# Reshaping an antibody against a probable aminotransferase

The antibody fragment studied here covered a helical surface and its neighbouring loops on a probable branched-chain-amino-acid aminotransferase from a Rhodospirillaceae bacterium. The patch mixed arginines and glutamates with a few hydrophobic side chains. All structures and outcomes came from computation, and none was measured in an assay.

Target sequence: MSTARYSMLSQVDDWSSGAAWVDGKFVPAGLAAVSVFDWGFTRSDVTYDVVHVWRGQFFRLADHISRFRRSVAGLRMELRLSDIELSEILHGCVRRSGLRDAYVAMILTRGEPNPKWPKRLPSAFKGSNKLVC

Starting antibody: VH: DVQLQESGPSLVKPSQTLSLTCSVTGDTDIILLLSWIRKFPGNRLEYMGYVQYDGSTFYNPSLKSRISITRDTSKNQYYLDLNSVTTEDTATYYCANGSLKYWGQGTLVTVSA VL: DIVLTQSPATLSVTPGNSVSLSCRASQSISYFLHWYQQKSHESPRLLIKYADTLMSGIPSRFRGRGRGTRFRLSINSVETEDFGMYFCQQSQTNNLTFGGGTKLEIK

Here is the predicted structure of the unmutated complex.
């Protein structure tokens, strides 16, 4: 009872060290996680772009999003979010964290292979790409 | 649960500036990018532009020199100014979030002498 | 500008029958195509995002398909509550555009 309650209280209140967006949800940075079976972790099959926030404003956000999309295309991954929606997510992370000076990363991994899909070769990926911000 | 509500005059004379306010209540953290859309008589929808939480904007090129979208984050209010209106600007004006999932109820603005 | 052309302009259907609405883009928009319903005196309601993803709370009789330049919205067994206007909208670019709409009406 008290151990479970203690863990919940300590996790719920920690937006001040940052915010993330994972699996369609905003979470405190300390709760952001990806599976260890994600190929971004196991095979470094990942790309990212980092944008600076200074005095509450993003520096060259559109250029960073454009570069991120080029990197995503170069790895032949799909990002099913518009530039407007991606920008909304990044602003949401900053607003929830309350940070005015920060670095915000856009990260796309190959993802975790879908266990329902036929396995062929160990190097072949069958699954959906995963965005982490 | 977030609510968006457009407000402003329902009648504007030609050559004047159309000014509208979008007020956001409820779960205001959901609204990080506020869009304006208008619907003309005859059911044609036109995206007008947006303002982001940090004040940066995008405007439809067809409205470029006439439009200004601003915000006051402390009041959770967003503003549309459209200059030099004509009768062709008569429409129902909506505010919405960036993904266009949450919409206000719309306000009809008539431009008439 | 990306032009979205919807057809037909009007579609008359008896409740219980199925229909399919078309949206064609002037250039590839990949899967960045979304479908809205708008009834009289209401705001647009988002039905489907990214061509085929049904929004929470939208009945499963709605189905979206397409990629690139050709998209369709299907409604299996139309109900009386489904009558109204349907719009497609693209988000491939920040200058969002809408189709001209299809009016779904009772036959």
């Amino acid at each position: 009872m008290s151990t479970a309650r203690y863990s919940m209280l300590s996790q719920v209140d920690d937006w001040s060290s940052g915010a993330a967006w994972v699996d369609g949800k905003f979470v405190p940075a300390g709760l952001a996680a990806v599976s260890v079976f994600d190929w971004g972790f196991t095979r470094s099959d990942v790309t990212y772009d980092v944008v600076h926030v200074w005095r509450g404003q993003f520096f060259r956000l559109a250029d960073h999003i454009s570069r991120f999309r080029r990197s995503v295309a170069g790895l032949r991954m799909e990002l099913r979010l518009s530039d407007i929606e991606l920008s909304e997510i990044l602003h949401g992370c900053v607003r929830r964290s309350g940070l005015r000076d920060a670095y915000v990363a856009m990260i796309l991994t190959r993802g975790e292979p879908n266990p329902k899909w036929p396995k062929r070769l160990p190097s072949a990926f069958k699954g959906s790409n995963k965005l982490v911000c | 649960d977030v609510q968006l509500q457009e407000s402003g005059p329902s009648l504007v004379k030609p050559s004047q500036t159309l000014s509208l306010t979008c007020s956001v209540t409820g779960d205001t953290d959901i609204i990080l990018l506020l869009s304006w859309i208008r619907k003309f008589p005859g059911n044609r929808l036109e995206y007008m532009g947006y303002v982001q939480y940090d004040g940066s904007t995008f405007y439809n090129p067809s409205l470029k020199s006439r439009i200004s979208i601003t915000r006051d984050t402390s009041k959770n209010q967003y503003y549309l100014d459209l200059n030099s209106v004509t009768t062709e600007d008569t429409a129902t004006y909506y505010c919405a979030n960036g993904s266009l999932k949450y919409w206000g109820q719309g306000t009809l603005v008539t431009v008439s002498a | 500008d990306i032009v979205l052309t919807q057809s037909p302009a009007t579609l008359s259907v008896t409740p219980g029958n199925s229909v399919s609405l078309s949206c064609r883009a002037s250039q590839s928009i990949s899967y960045f195509l979304h479908w809205y319903q708008q009834k009289s005196h209401e705001s647009p309601r988002l039905l489907i995002k990214y061509a085929d993803t049904l929004m929470s709370g939208i009945p499963s009789r709605f189905r979206g398909r397409g990629r690139g330049t050709r998209f369709r919205l299907s409604i299996n067994s139309v109900e009386t509550e489904d009558f109204g206007m349907y719009f497609c909208q693209q988000s491939q670019t920040n200058n969002l555009t809408f189709g001209g709409g299809t009016k779904l009406e009772i036959k």

H: and L: mark the antibody's heavy and light chains, each numbered sequentially. Residues without a prefix, such as H91, belong to the target. Each candidate was built on and compared with the working design, the best so far.

## 1. H:Y53→R / H:S99→Y

Swapping in H:Y53→R / H:S99→Y left a weaker predicted binder. In CDR-H2, arginine still lay against R95, as tyrosine had, but brought two positive charges together. In CDR-H3, serine had rested on E85, which the bulkier tyrosine only grazed. Either change could have been responsible.

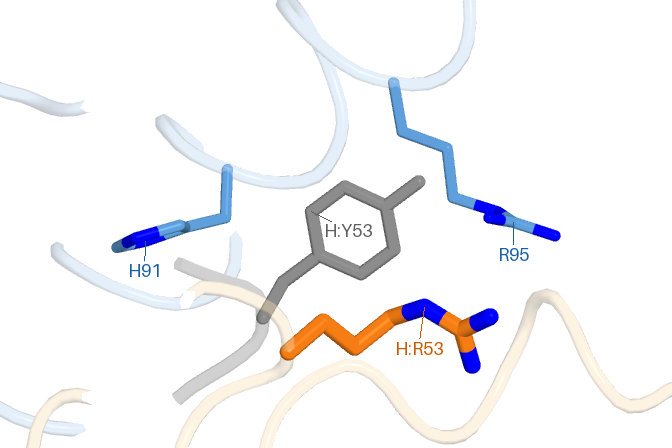
H:Y53→R near H91 and R95, with the old side chain gray, the new one orange and target residues blue. The close-ups each come from a single predicted structure, whose polar contacts are dashed; the text goes by what most predictions agree on, which may be fewer bonds.

## 2. L:D52→N

Here L:D52→N was examined, and predicted binding was essentially unaffected. This CDR-L2 residue exchanged a salt bridge with R80 for a hydrogen bond, suggesting that a neutral polar partner sufficed.

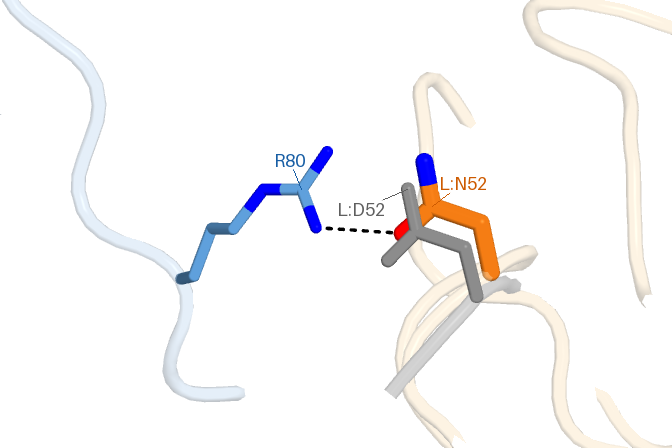
L:D52→N beside R80.

## 3. H:L33→W

Put simply, H:L33→W made the modelled antibody stick far less tightly. The CDR-H1 leucine had packed against I84 and E88. Tryptophan also reached S87 and H91, but H:Q52 lost its hydrogen bonds to both, and H:L32 left G92. The large ring probably crowded its neighbours.

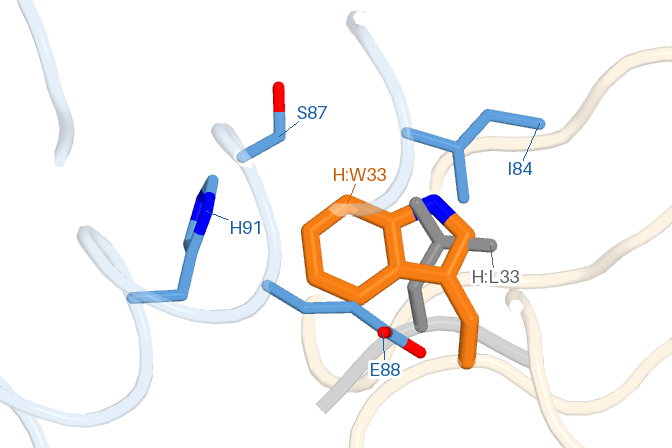
H:L33→W with I84, S87, E88 and H91.

## 4. H:Y53→R / H:D54→Y

For the H:Y53→R / H:D54→Y variant, computed binding was weaker. Arginine kept no stable contact, while the new tyrosine lay against R95 and hydrogen-bonded to it, replacing aspartate's contact with H91. Both H:D29 and H:L32 lost hold of R95, so the rearrangement apparently cost more than it supplied.

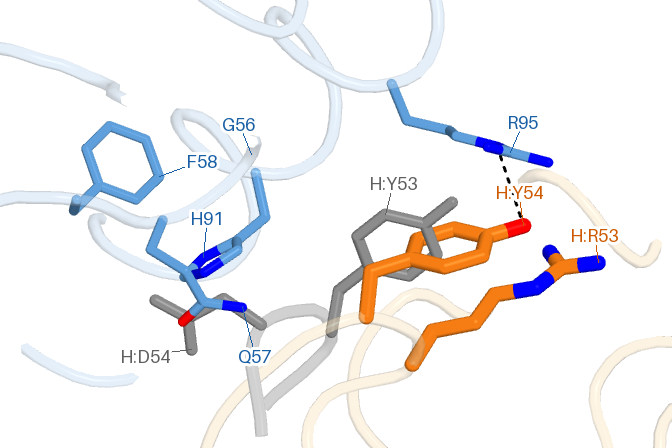
H:Y53→R / H:D54→Y near Q57, F58, H91 and R95.

## 5. H:L32→F / H:N97→K

With H:L32→F / H:N97→K, predicted affinity was compromised. The CDR-H1 leucine had covered E88, H91, G92 and R95, whereas phenylalanine merely brushed E88. Lysine in CDR-H3 found no lasting partner, losing asparagine's faint touch on E88. New bonds elsewhere did not appear to compensate.

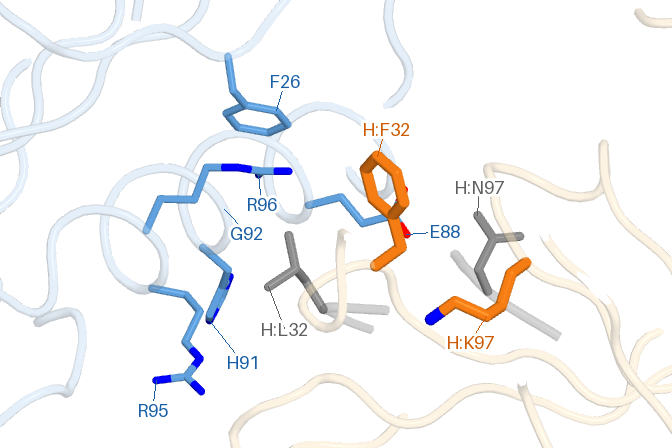
H:L32→F / H:N97→K near E88, H91, G92 and R95.

## 6. H:G98→S / L:Y50→R

The H:G98→S / L:Y50→R variant's expected affinity sank below the working design's. Serine hydrogen-bonded to E88, as glycine's backbone had. In CDR-L2, arginine formed a salt bridge with E85 but gave up tyrosine's packing on R80 and L81. It also placed positive charge beside R80, a plausible penalty.

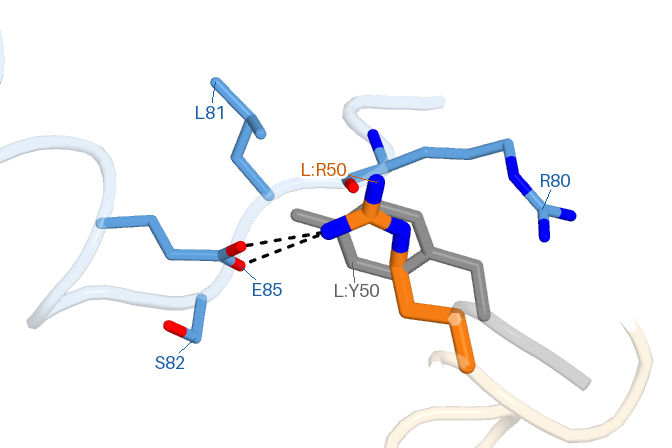
L:Y50→R with R80, L81, S82 and E85.

## 7. L:Y31→Q / L:D52→N

Introducing L:Y31→Q / L:D52→N left an about equally good predicted binder. Glutamine in CDR-L1 gave up nearly all of tyrosine's contact with E78, L79 and R80, while asparagine again hydrogen-bonded to R80. New hydrogen bonds from L:T53 to R80 and H:D54 to the F58 backbone may have offset the loss.

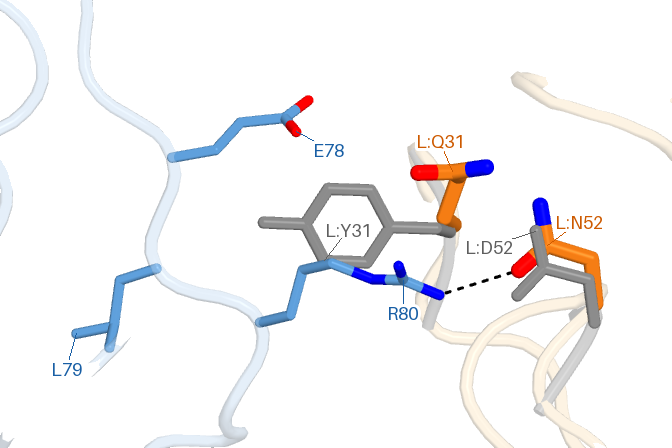
L:Y31→Q / L:D52→N beside E78, L79 and R80.

## 8. H:L33→R / L:F32→M

The next pair was H:L33→R / L:F32→M, and predicted binding was greatly diminished. Arginine kept leucine's contact with I84 but lost E88, despite its complementary charge. Methionine in CDR-L1 lost phenylalanine's packing on L81 and S82. The antibody shifted on the target, suggesting that one or both original residues had helped seat it.

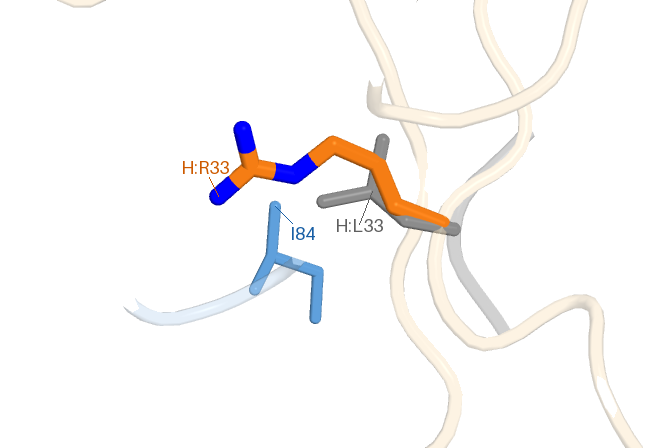
H:L33→R beside I84, with the old binder laid onto the new pose.

## 9. H:Y53→P / L:Y50→W

In the model, H:Y53→P / L:Y50→W left the antibody sticking much as before. Proline touched H91 instead of R95. Tryptophan lost tyrosine's hydrogen bonds but covered R80, L81 and E85, hinting that an aromatic face mattered more here than those bonds.

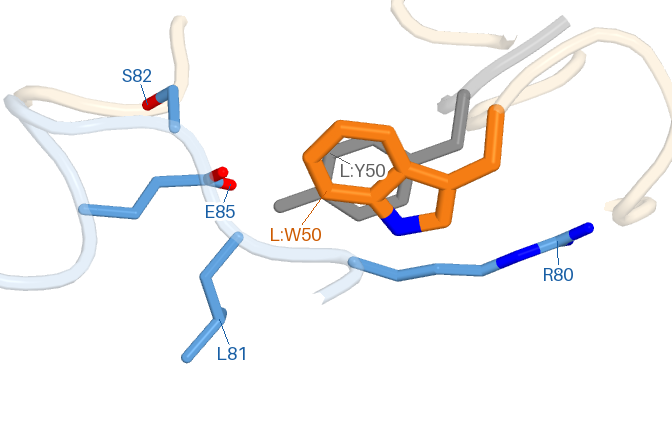
L:Y50→W with R80, L81, S82 and E85.

## 10. H:G98→S / L:F32→L

Computed binding for H:G98→S / L:F32→L was on par with the working design. Leucine scarcely reached L81 and S82, but serine bonded to and packed against E88, which also gained bonds to the CDR-H1 backbone. Tolerance of serine here pointed to L:Y50→R as the likelier liability in candidate 6.

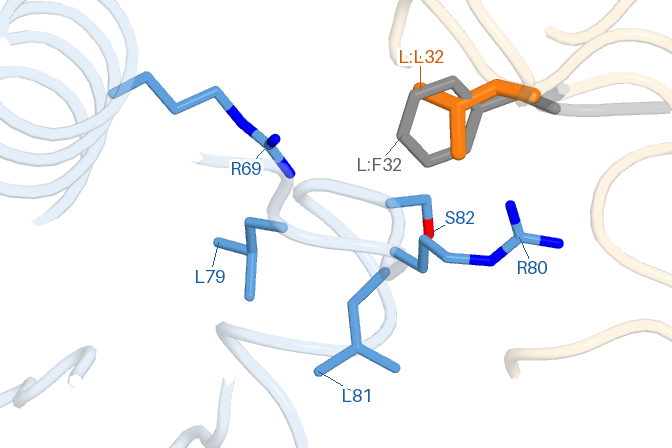
L:F32→L near L81 and S82.

## 11. H:D29→S

For H:D29→S, predicted affinity was practically unaltered. Serine in CDR-H1 lost aspartate's salt bridge with R95 and only skimmed R95 and R96. The bridge seemed to contribute little, as often happens when water competes for charged groups.

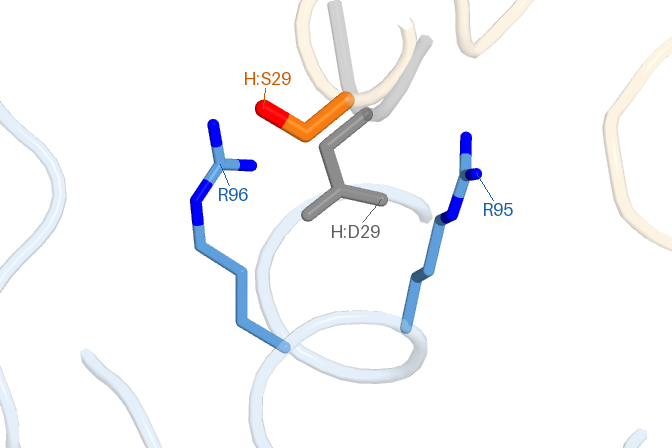
H:D29→S near R95 and R96.

## 12. H:D29→L / L:Y31→F

The H:D29→L / L:Y31→F variant's expected affinity rose above the working design's. Leucine replaced the salt bridge by packing on R95, whose long side chain offers nonpolar surface. Phenylalanine kept tyrosine's packing on E78, L79 and R80 without the bond to the L79 backbone, and L:T53 gained a hydrogen bond to R80. Neither mutation was tested alone, and both were carried forward.

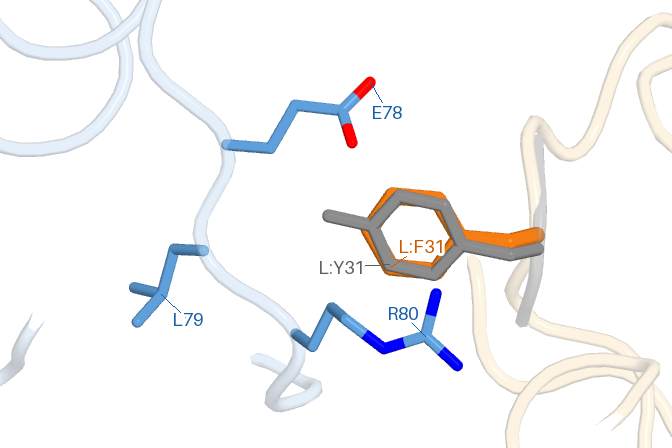
L:Y31→F against E78, L79 and R80.

## 13. H:L32→N / L:F32→Y

Swapping in H:L32→N / L:F32→Y gave a stronger predicted binder. Asparagine kept leucine's packing on H91 and G92, hydrogen-bonded to R95, and bonded to E88 through its backbone. Tyrosine preserved the ring's contact with L81 and S82 while adding hydrogen bonds to R69 and the L79 and L81 backbones. Both apparently added polar partners with little loss of fit, and the pair joined the working design.

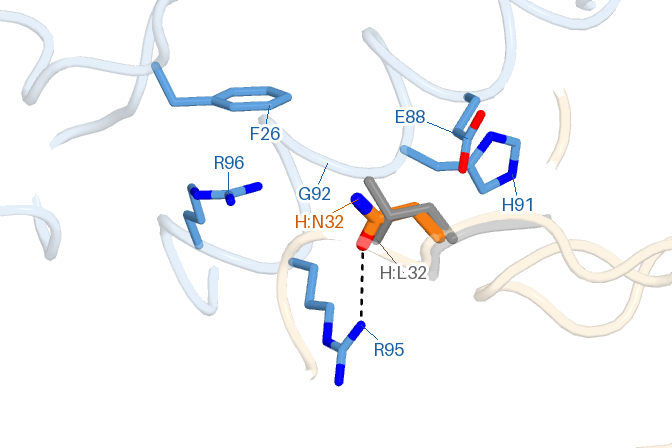
H:L32→N with E88, H91, G92 and R95.

## 14. L:T53→E

When L:T53→E was examined, predicted binding was largely unaffected. Glutamate in CDR-L2 replaced threonine's hydrogen bond to R80 with a salt bridge and packing. Since L:D52 already paired with R80, a second acid may have had little to add. Threonine stayed.

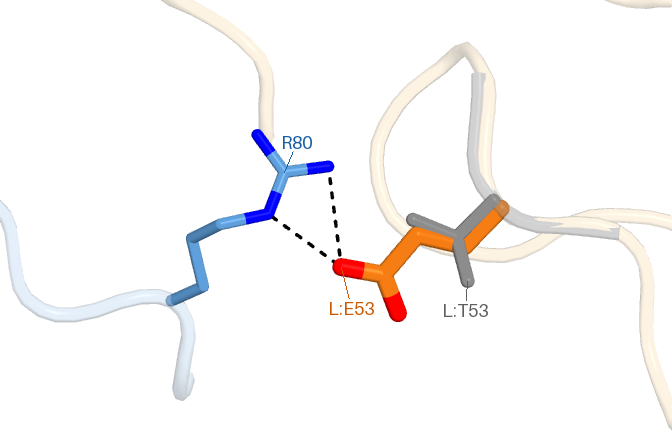
L:T53→E beside R80.

## 15. H:Q52→A

Put simply, H:Q52→A made the modelled antibody stick more tightly. Alanine in CDR-H2 gave up glutamine's hydrogen bonds to S87 and H91 but still touched H91. H:L33 now packed against both, and H:N97 bonded to E88, although two CDR-H1 backbone bonds to E88 disappeared. The smaller residue probably let the leucine settle against the helix. This mutation was kept.

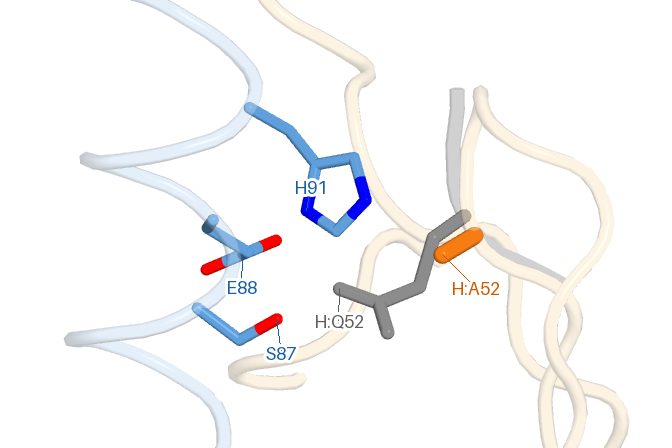
H:Q52→A with S87, E88 and H91.

## 16. H:N32→R / L:S91→D

For H:N32→R / L:S91→D, computed binding was weaker. Arginine touched F26, E88 and G92, but lost asparagine's bond to R95 and approached the positively charged R96, which lost its bond to the H:L29 backbone. Aspartate in CDR-L3 hydrogen-bonded to S82, which serine had only grazed. The arginine looked the likelier cause, though it was not tested alone.

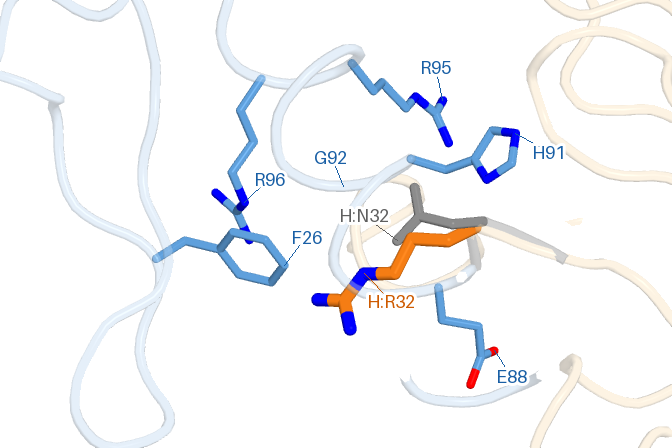
H:N32→R near F26, E88, G92, R95 and R96.

## 17. H:L33→K / H:Y53→G

With H:L33→K / H:Y53→G, predicted affinity was severely compromised. The mutations removed the leucine lying on S87, E88 and H91 and the tyrosine lying on R95. The antibody could not be placed reliably, so no new contacts could explain the result.

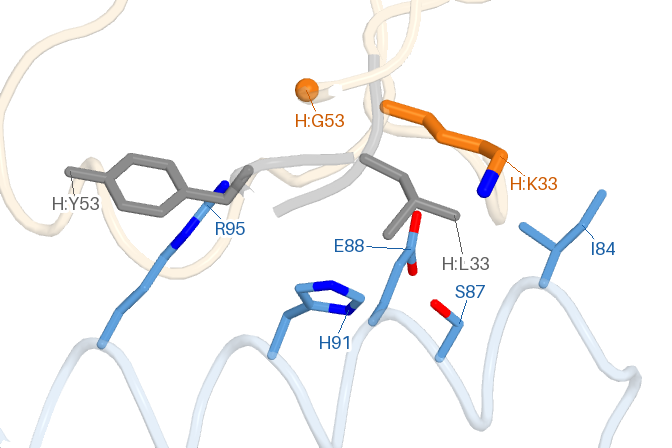
H:L33→K / H:Y53→G with I84, S87, E88, H91 and R95.

## The final design

Candidate 15 was best overall, carrying H:D29→L / H:L32→N / H:Q52→A / L:Y31→F / L:F32→Y. Its interface was modelled with confidence, and its predicted binding was far better than the starting antibody's.

Final antibody: VH: DVQLQESGPSLVKPSQTLSLTCSVTGDTLIINLLSWIRKFPGNRLEYMGYVAYDGSTFYNPSLKSRISITRDTSKNQYYLDLNSVTTEDTATYYCANGSLKYWGQGTLVTVSA VL: DIVLTQSPATLSVTPGNSVSLSCRASQSISFYLHWYQQKSHESPRLLIKYADTLMSGIPSRFRGRGRGTRFRLSINSVETEDFGMYFCQQSQTNNLTFGGGTKLEIK

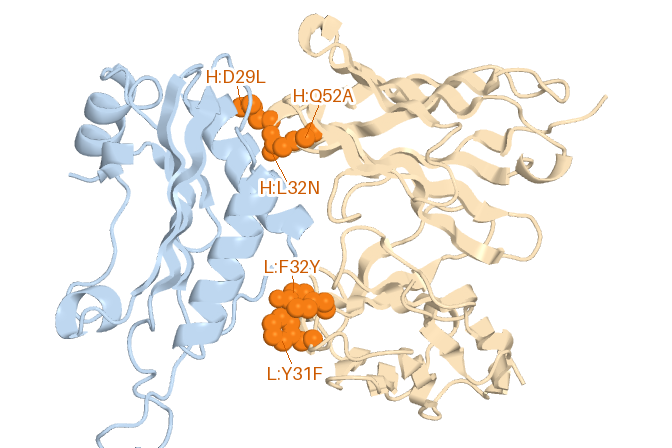
The final complex, with the target pale blue, the binder pale orange and side chains that differ from the start as orange spheres.

## What this target wants from a binder

Along the helix, the predictions favored leucine at H:33 against S87, E88 and H91, with a small alanine nearby at H:52. Every candidate replacing that leucine fared far worse, although only tryptophan was tested alone. Around R95, the preferred combination was nonpolar leucine at H:29 and a compact hydrogen-bonding asparagine at H:32. CDR-H3 supplied hydrogen bonds to E88.

Over the stretch from E78 to S82, the predictions favored aromatic residues: phenylalanine at L:31, tyrosine at L:32 with its bond to R69, and tyrosine or tryptophan at L:50. The framework residues L:K49 and L:R67 paired with E85 and E78, but were never varied.

The predictions disfavored a bulky ring at H:33, probably one at H:32 too, and new positive charges beside R80, R95 or R96. Adding or removing a single salt bridge to R80, or removing the one to R95, changed little. Close fit appeared to matter more than extra charge pairs.